Biochemist: What surface does the binder cover? The target is a bacterial putative zinc ribbon domain-containing protein: MDFCQSCGMPLENPGDHGTGSDGGIDNDYWCHCLVAGRFTEPDITMEEMIDKVVGYMENHADIPKGQARPMLVTFMPTLKRWKGEGYFPPTLKHKN

Our starting nanobody, numbered sequentially, is: EVQLVESGGGLVQPGGSLRLSCAASGRISNIMVMGWYRQAPGKGRELVAGIPALSDPTGYADSVKGRFTISRDNAKNTLYLQMNSLRPEDTAVYYCAFLTVTRIGGRYEPYLYWGQGTLVTVSS

Predicted structure:
């Protein structure tokens, strides 16, 4: 089981995956987070991503307000995008 | 159907220890984070410790740091909380919880599964 390394969305099917700069399937990111090797929201901060995901979760039944955020604050920093030495899009990678 | 079943609660004197367990019945997929919450009388439910499904523990409430340890056994689908140096303010109902996201009909549906809770009472 794999999760998007930017937002935490599950990657259950090949169509869920984003694409690299060569157009191939990316194993780490969701199709709405990485397109052709570039983040769709390149300037979003981790805190803004947490706010976005919390908002999505709290708009659904069975998640009381305030209960999901502490788990996401724990989870989000473990993802490659937010670790500081995680994924670099191919256009930003140091080559050689 | 998924059920989370806590065990290990009870009455203990200050300074004592307890080990809570949470077993998941059935198969739970797409788990992002597992955690222990607690709810003391008259208070809201608060996260005590959280552990991502695929990485090491990353969070403890300040009030329990150094005293509590969260761990998991993925082979047994079991979550644990080792509670040491217990204090009267740790008295609460403790709940395990699994935060999941499942794709249903082209939508992503988050769920927060809860156990029924296990009471921990710390009293002299």
């Amino acid at each position: 089981m794999d999760f998007c390394q930017s937002c935490g969305m599950p990657l259950e099917n090949p169509g869920d995956h984003g694409t690299g700069s060569d157009g191939g399937i990316d194993n780490d990111y969701w199709c709405h987070c990485l397109v052709a090797g570039r983040f769709t929201e390149p300037d979003i901060t981790m805190e803004e991503m947490i706010d976005k995901v919390v908002g999505y979760m709290e708009n659904h039944a069975d998640i009381p307000k305030g209960q999901a955020r502490p788990m996401l604050v724990t989870f989000m920093p473990t993802l490659k995008r937010w670790k500081g030495e995680g994924y670099f899009p191919p256009t930003l990678k140091h080559k050689n | 159907e998924v059920q989370l079943v806590e065990s290990g609660g009870g009455l203990v004197q200050p300074g004592g220890s307890l080990r809570l367990s949470c077993a998941a019945s059935g198969r739970i997929s797409n788990i992002m984070v597992m955690g222990w919450y607690r709810q003391a009388p008259g208070k809201g439910r608060e996260l005590v410790a959280g552990i991502p499904a695929l990485s090491d523990p990353t969070g403890y409430a300040d009030s329990v740091k150094g005293r509590f340890t969260i761990s998991r056994d993925n082979a047994k689908n079991t979550l644990y909380l080792q509670m040491n140096s217990l204090r009267p303010e740790d008295t609460a109902v403790y709940y395990c919880a699994f935060l999941t996201v499942t794709r249903i009909g082209g939508r992503y549906e988050p769920y927060l599964y809860w156990g029924q809770g296990t009471l921990v009472t710390v009293s002299s």

Structural biologist: It covers a largely hydrophobic helical face, including target M57, M71, L72 and F75, and neighboring loops around F3 and P10. Every structure and binding effect here comes from calculation, not experiment.

Biochemist: The first mutant is I31G/P52F/V101L. Binder I31 grazes target F3, P52 rests on target F75 and T78, and V101 on target P10.

Structural biologist: Computed binding goes down sharply, and no reliable pose emerges. The larger side chains may crowd the interface, but no swap can be singled out.

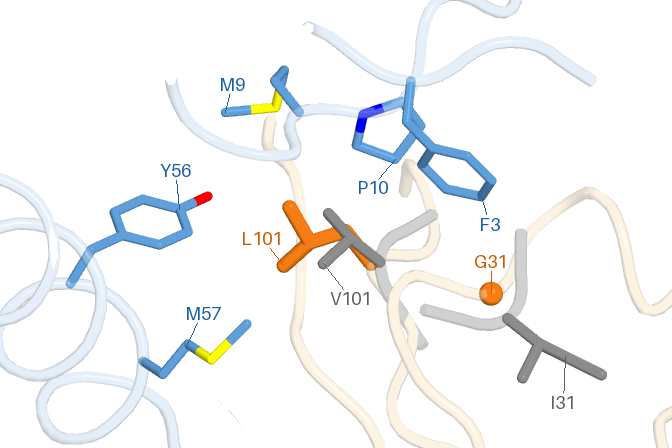
V101L and I31G near target F3, P10 and M57, with old side chains gray, new ones orange and target residues blue. These views use one predicted model apiece and draw its polar contacts as dashes; only those that persist from model to model count as bonds in the text.

Biochemist: What about L99D/R103H? In CDR3, L99 lies against target M57, M71 and L72, while R103 forms a salt bridge with target D16.

Structural biologist: Computed binding goes far down, with no convincing pose. Burying aspartate among hydrophobic residues is probably costly, and mostly neutral histidine replaces arginine's charge poorly.

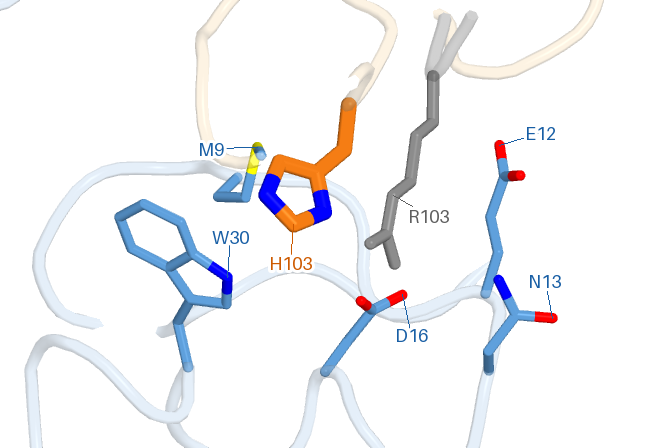
R103H near target E12, N13 and D16.

Biochemist: Next is N30D/S55G/P110I. N30 touches target M1 and hydrogen-bonds to E12, S55 brushes target T78, and P110 nestles against target Y56, M57, H60 and I63.

Structural biologist: Computed binding goes down. Binder D30 loses the hydrogen bond, plausibly through charge repulsion, G55 has no lasting contact, and I110 keeps only target M57 and I63.

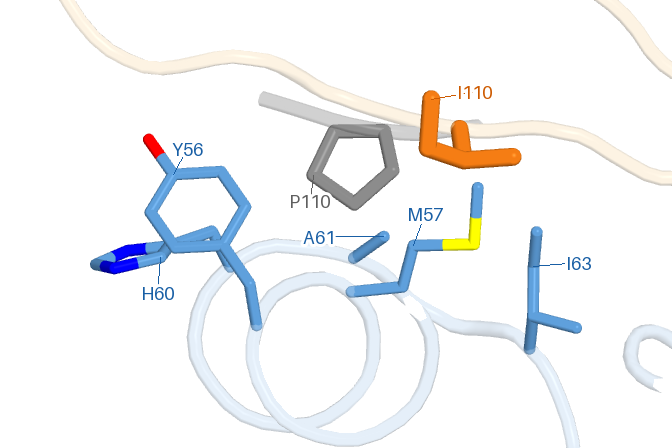
P110I near target Y56, M57, H60 and I63.

Biochemist: And M32L/P110Y, changing that proline along with CDR1's M32, which reaches target F3, G8, M57 and F75?

Structural biologist: Down goes computed binding. Leucine loses target G8 and M57, and tyrosine loses H60 and I63. Flexible methionine and compact proline may simply fit better.

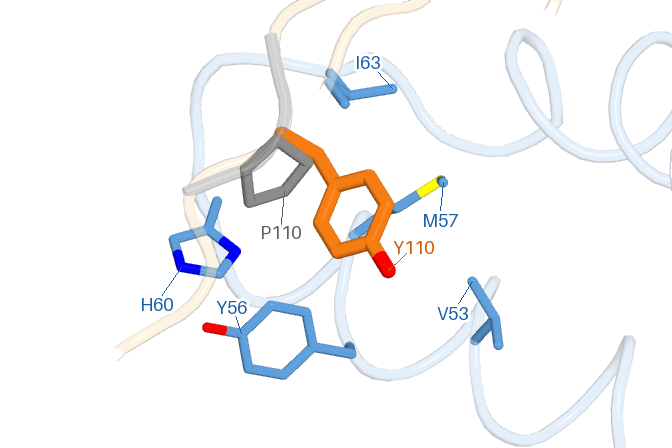
P110Y near target Y56, M57, H60 and I63.

Biochemist: In V33A/L112F, the old valine touches target M71 and F75, and the old leucine target Q67 and M71.

Structural biologist: Computed binding holds about level. Alanine gives up target F75, while phenylalanine adds I63 and A68, so the effects may cancel. We keep the starting design.

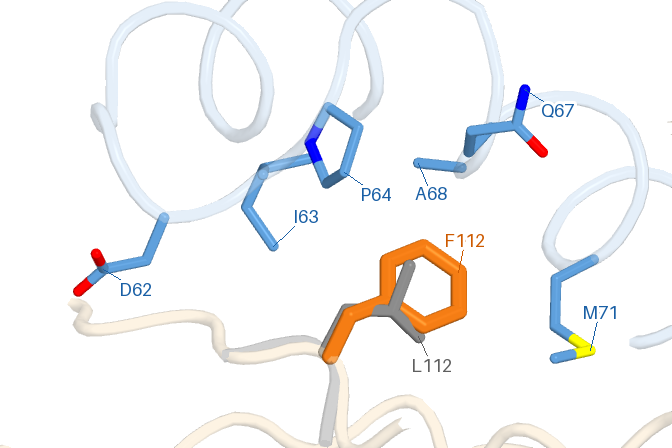
L112F near target I63, Q67, A68 and M71.

Biochemist: How does I31V/G59E/L99E fare? I31 and G59 only skim target F3 and T74, respectively; L99 sits on the hydrophobic face.

Structural biologist: Computed binding goes down steeply, leaving no trustworthy pose. Another acid at binder position 99 is my suspect, though it isn't tested alone.

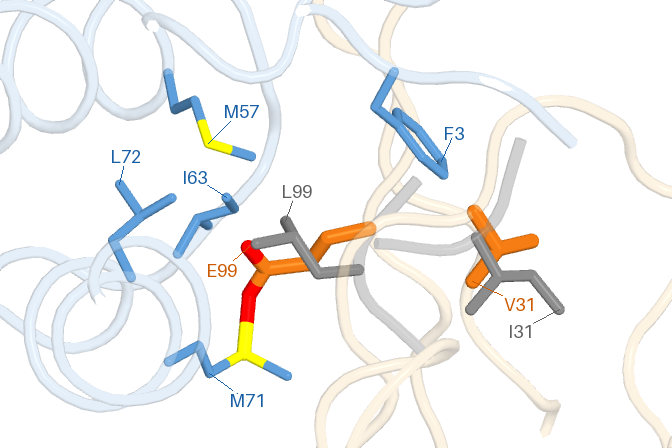
L99E and I31V near target F3, M57, M71 and L72.

Biochemist: Consider V33W/R107Q. V33 meets target M71 and F75, while R107 has no stable contact.

Structural biologist: Computed binding goes a long way down, without a dependable pose. Tryptophan is probably too big for a spot where alanine seems tolerated.

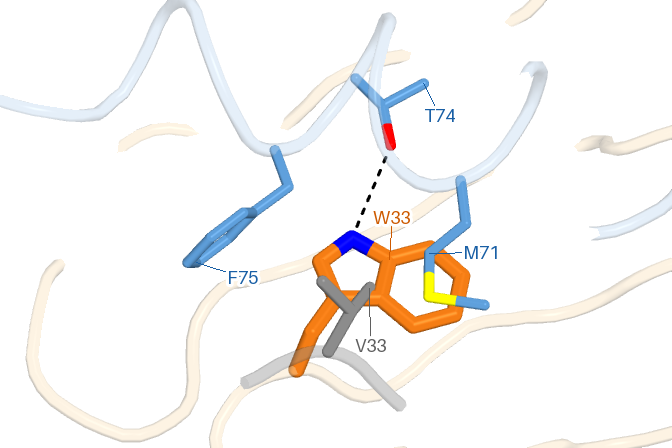
V33W near target M71, T74 and F75.

Biochemist: Then G50R/V101R? G50 is just within reach of target T74, and V101 leans on target P10.

Structural biologist: No credible pose forms, and computed binding goes down heavily. Either long, charged arginine could be hard to accommodate where a small residue sat.

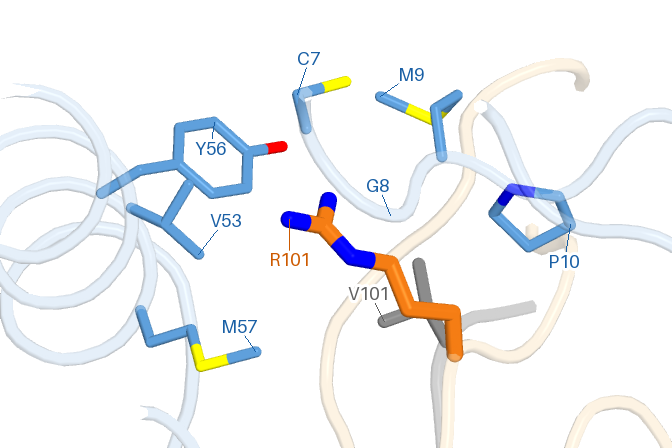
V101R near target M9, P10, Y56 and M57.

Biochemist: P110R/L112F changes the proline beside target Y56 through I63 and the leucine on target Q67 and M71.

Structural biologist: Here computed binding goes down. F112 makes the same contacts as before. R110 hydrogen-bonds to target C7's backbone and touches V53 and M57, but abandons Y56, H60 and I63, which likely explains the drop.

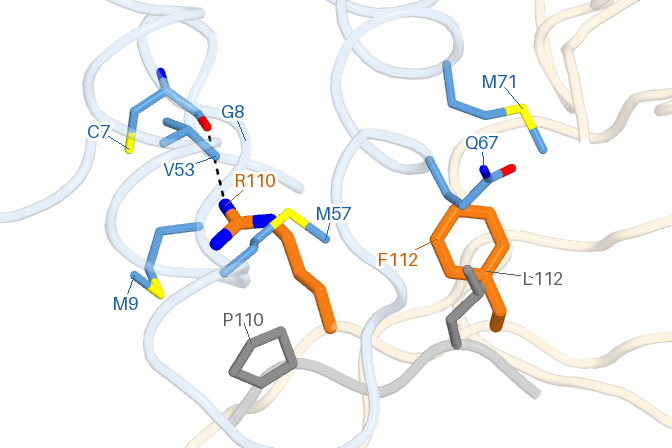
P110R and L112F near target C7, M57, Q67 and M71.

Biochemist: What of S29K/P57R, in CDR1 and CDR2? Neither old residue contacts the target consistently.

Structural biologist: Computed binding goes up, making this the best design so far. K29 remains uninvolved, but binder R57 hydrogen-bonds to target P77's backbone and rests on T78, and binder P52 and S55 gain contacts nearby. Arginine's reach plausibly extends the interface, though the swaps come together.

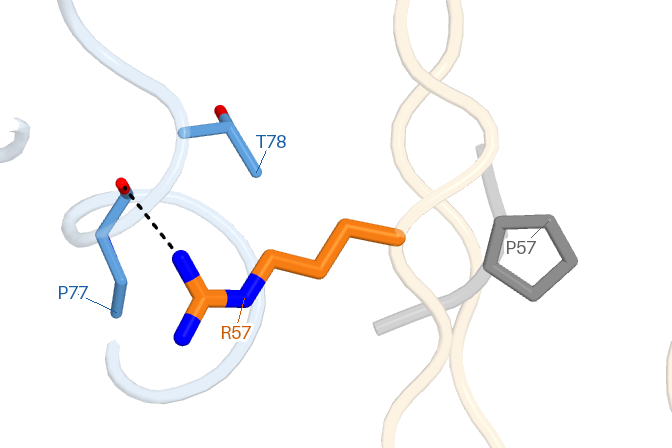
P57R near target P77 and T78.

Biochemist: On that background comes N30G/V33A/M34K. N30 contacts target M1, F3 and E12, V33 target M71 and F75, and M34 hardly reaches target M71.

Structural biologist: Computed binding goes up, and all three swaps join the best design so far. Yet G30 loses the hydrogen bond, A33 keeps only target M71, and K34 stays marginal. The contacts don't explain this gain.

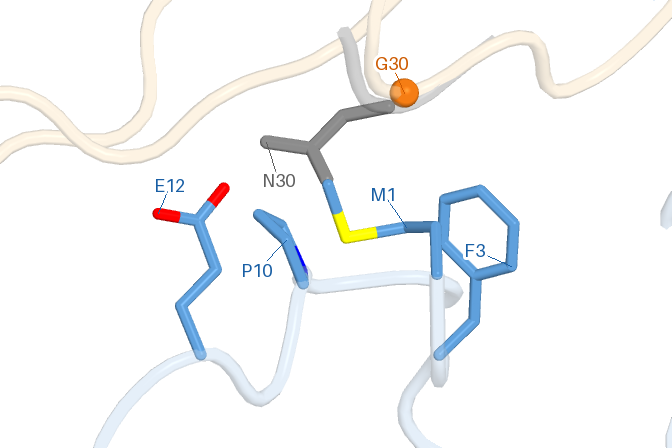
N30G near target M1, F3 and E12.

Biochemist: Now I51V/L99T/R103H. I51 grazes target T74, L99 covers target M57, M71 and L72, and R103 pairs with target D16.

Structural biologist: Computed binding goes down sharply against the best design so far. V51 changes little, T99 loses target L72, and H103 makes a hydrogen bond to D16 instead of a salt bridge. Poorer hydrophobic filling and lost charge pairing could both matter.

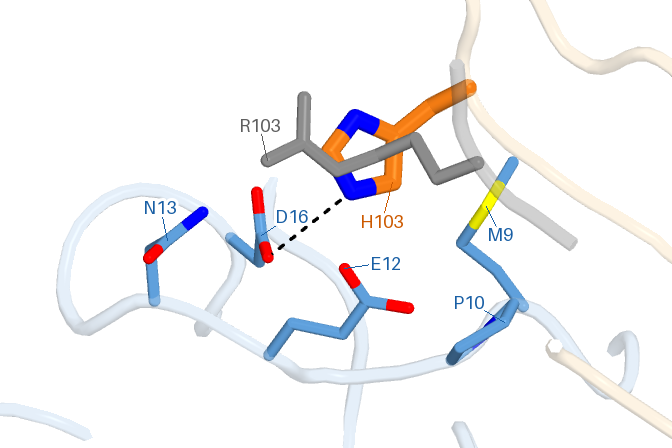
R103H near target M9, E12 and D16.

Biochemist: And T102A/Y108I/L112Y? T102 brushes target P10 and E12. Y108 lies on target M9, P10 and Y56, and L112 now on target I63 and Q67.

Structural biologist: Computed binding goes far down. A102 still skims target E12, I108 retains tyrosine's packing partners, and Y112 touches target Q67, A68 and M71, hydrogen-bonding to Q67's backbone. These contacts offer no clear cause.

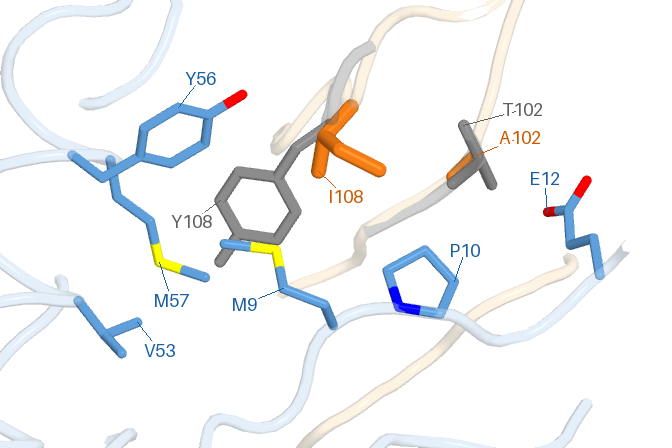
Y108I and T102A near target M9, P10, E12 and Y56.

Biochemist: For P110A/Y111W, the proline currently meets target Y56, M57 and A61, and the tyrosine just reaches target I63.

Structural biologist: Computed binding goes down by a wide margin. Alanine keeps only target M57, and tryptophan adds no contact. Proline's ring may both fill this spot and brace CDR3.

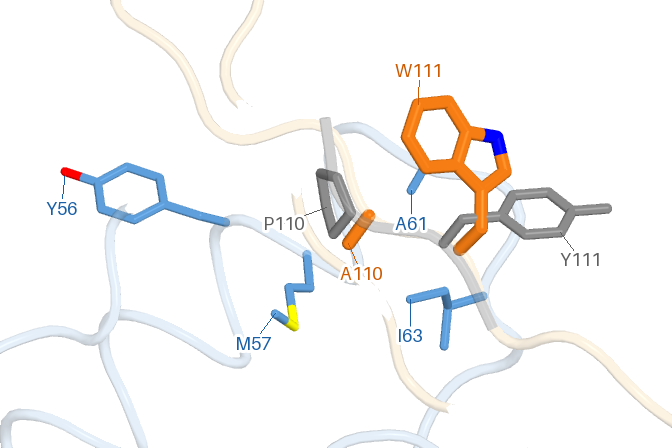
P110A and Y111W near target Y56, M57, A61 and I63.

Biochemist: What happens with I31R/L54V? In the best design so far, I31 lightly touches target F3, and L54 target M1.

Structural biologist: Computed binding goes down greatly, and the pose is uncertain. Such light contacts explain little; the swaps might disturb the binder's loops.

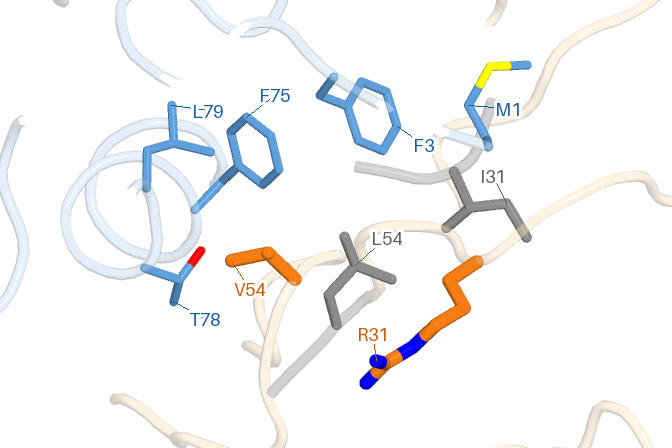
L54V and I31R, overlaid on the earlier design's pose, near target M1, F3 and F75.

Biochemist: And P52S/L112F? P52 sits against target T74 and T78, and L112 against target I63 and Q67.

Structural biologist: Computed binding goes up, so both swaps are kept. S52 hydrogen-bonds to target T78, while F112 spans target I63, Q67, A68 and M71. Both look useful, but earlier mutants with F112 brought no gain, so the credit can't be assigned.

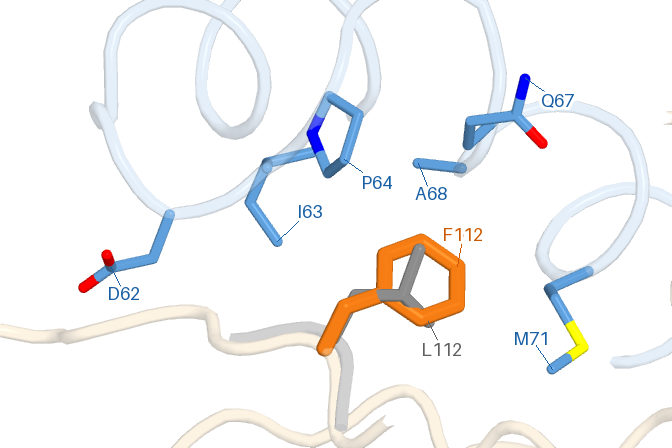
L112F near target I63, Q67, A68 and M71.

Biochemist: Which design is best overall?

Structural biologist: That one, carrying S29K/N30G/V33A/M34K/P52S/P57R/L112F. Its computed binding is far above the start's, with a confidently predicted interface: EVQLVESGGGLVQPGGSLRLSCAASGRIKGIMAKGWYRQAPGKGRELVAGISALSDRTGYADSVKGRFTISRDNAKNTLYLQMNSLRPEDTAVYYCAFLTVTRIGGRYEPYFYWGQGTLVTVSS

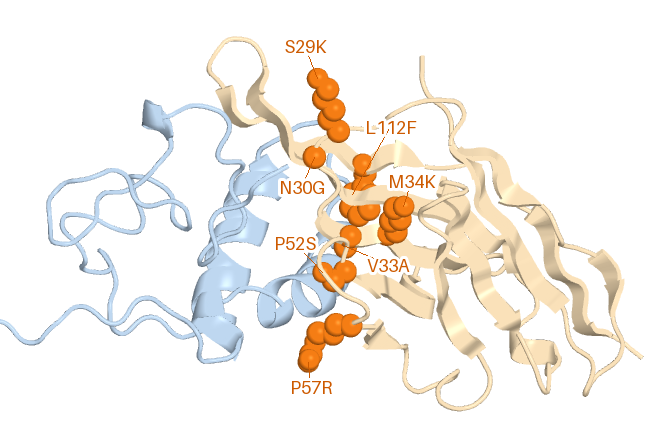
The final complex, target pale blue and binder pale orange, with side chains changed from the start as orange spheres.

Biochemist: So what does this target want?

Structural biologist: The predictions favor hydrophobic cover for target M57, M71, L72 and F75, supplied by binder M32 and L99, with a small residue at 33. In CDR3 they favor V101 and aromatic Y108 over target P10, positive R103 beside target D16, proline at 110, and room for phenylalanine at 112. At the edges, binder Y37 hydrogen-bonds to target Q67's backbone, while polar S52 and long R57 meet target T78.

They disfavor acidic or polar residues at binder position 99, added bulk at 33, 50 or 101, histidine at 103, and replacing P110. Those warnings rest on combined swaps, so each remains an inference.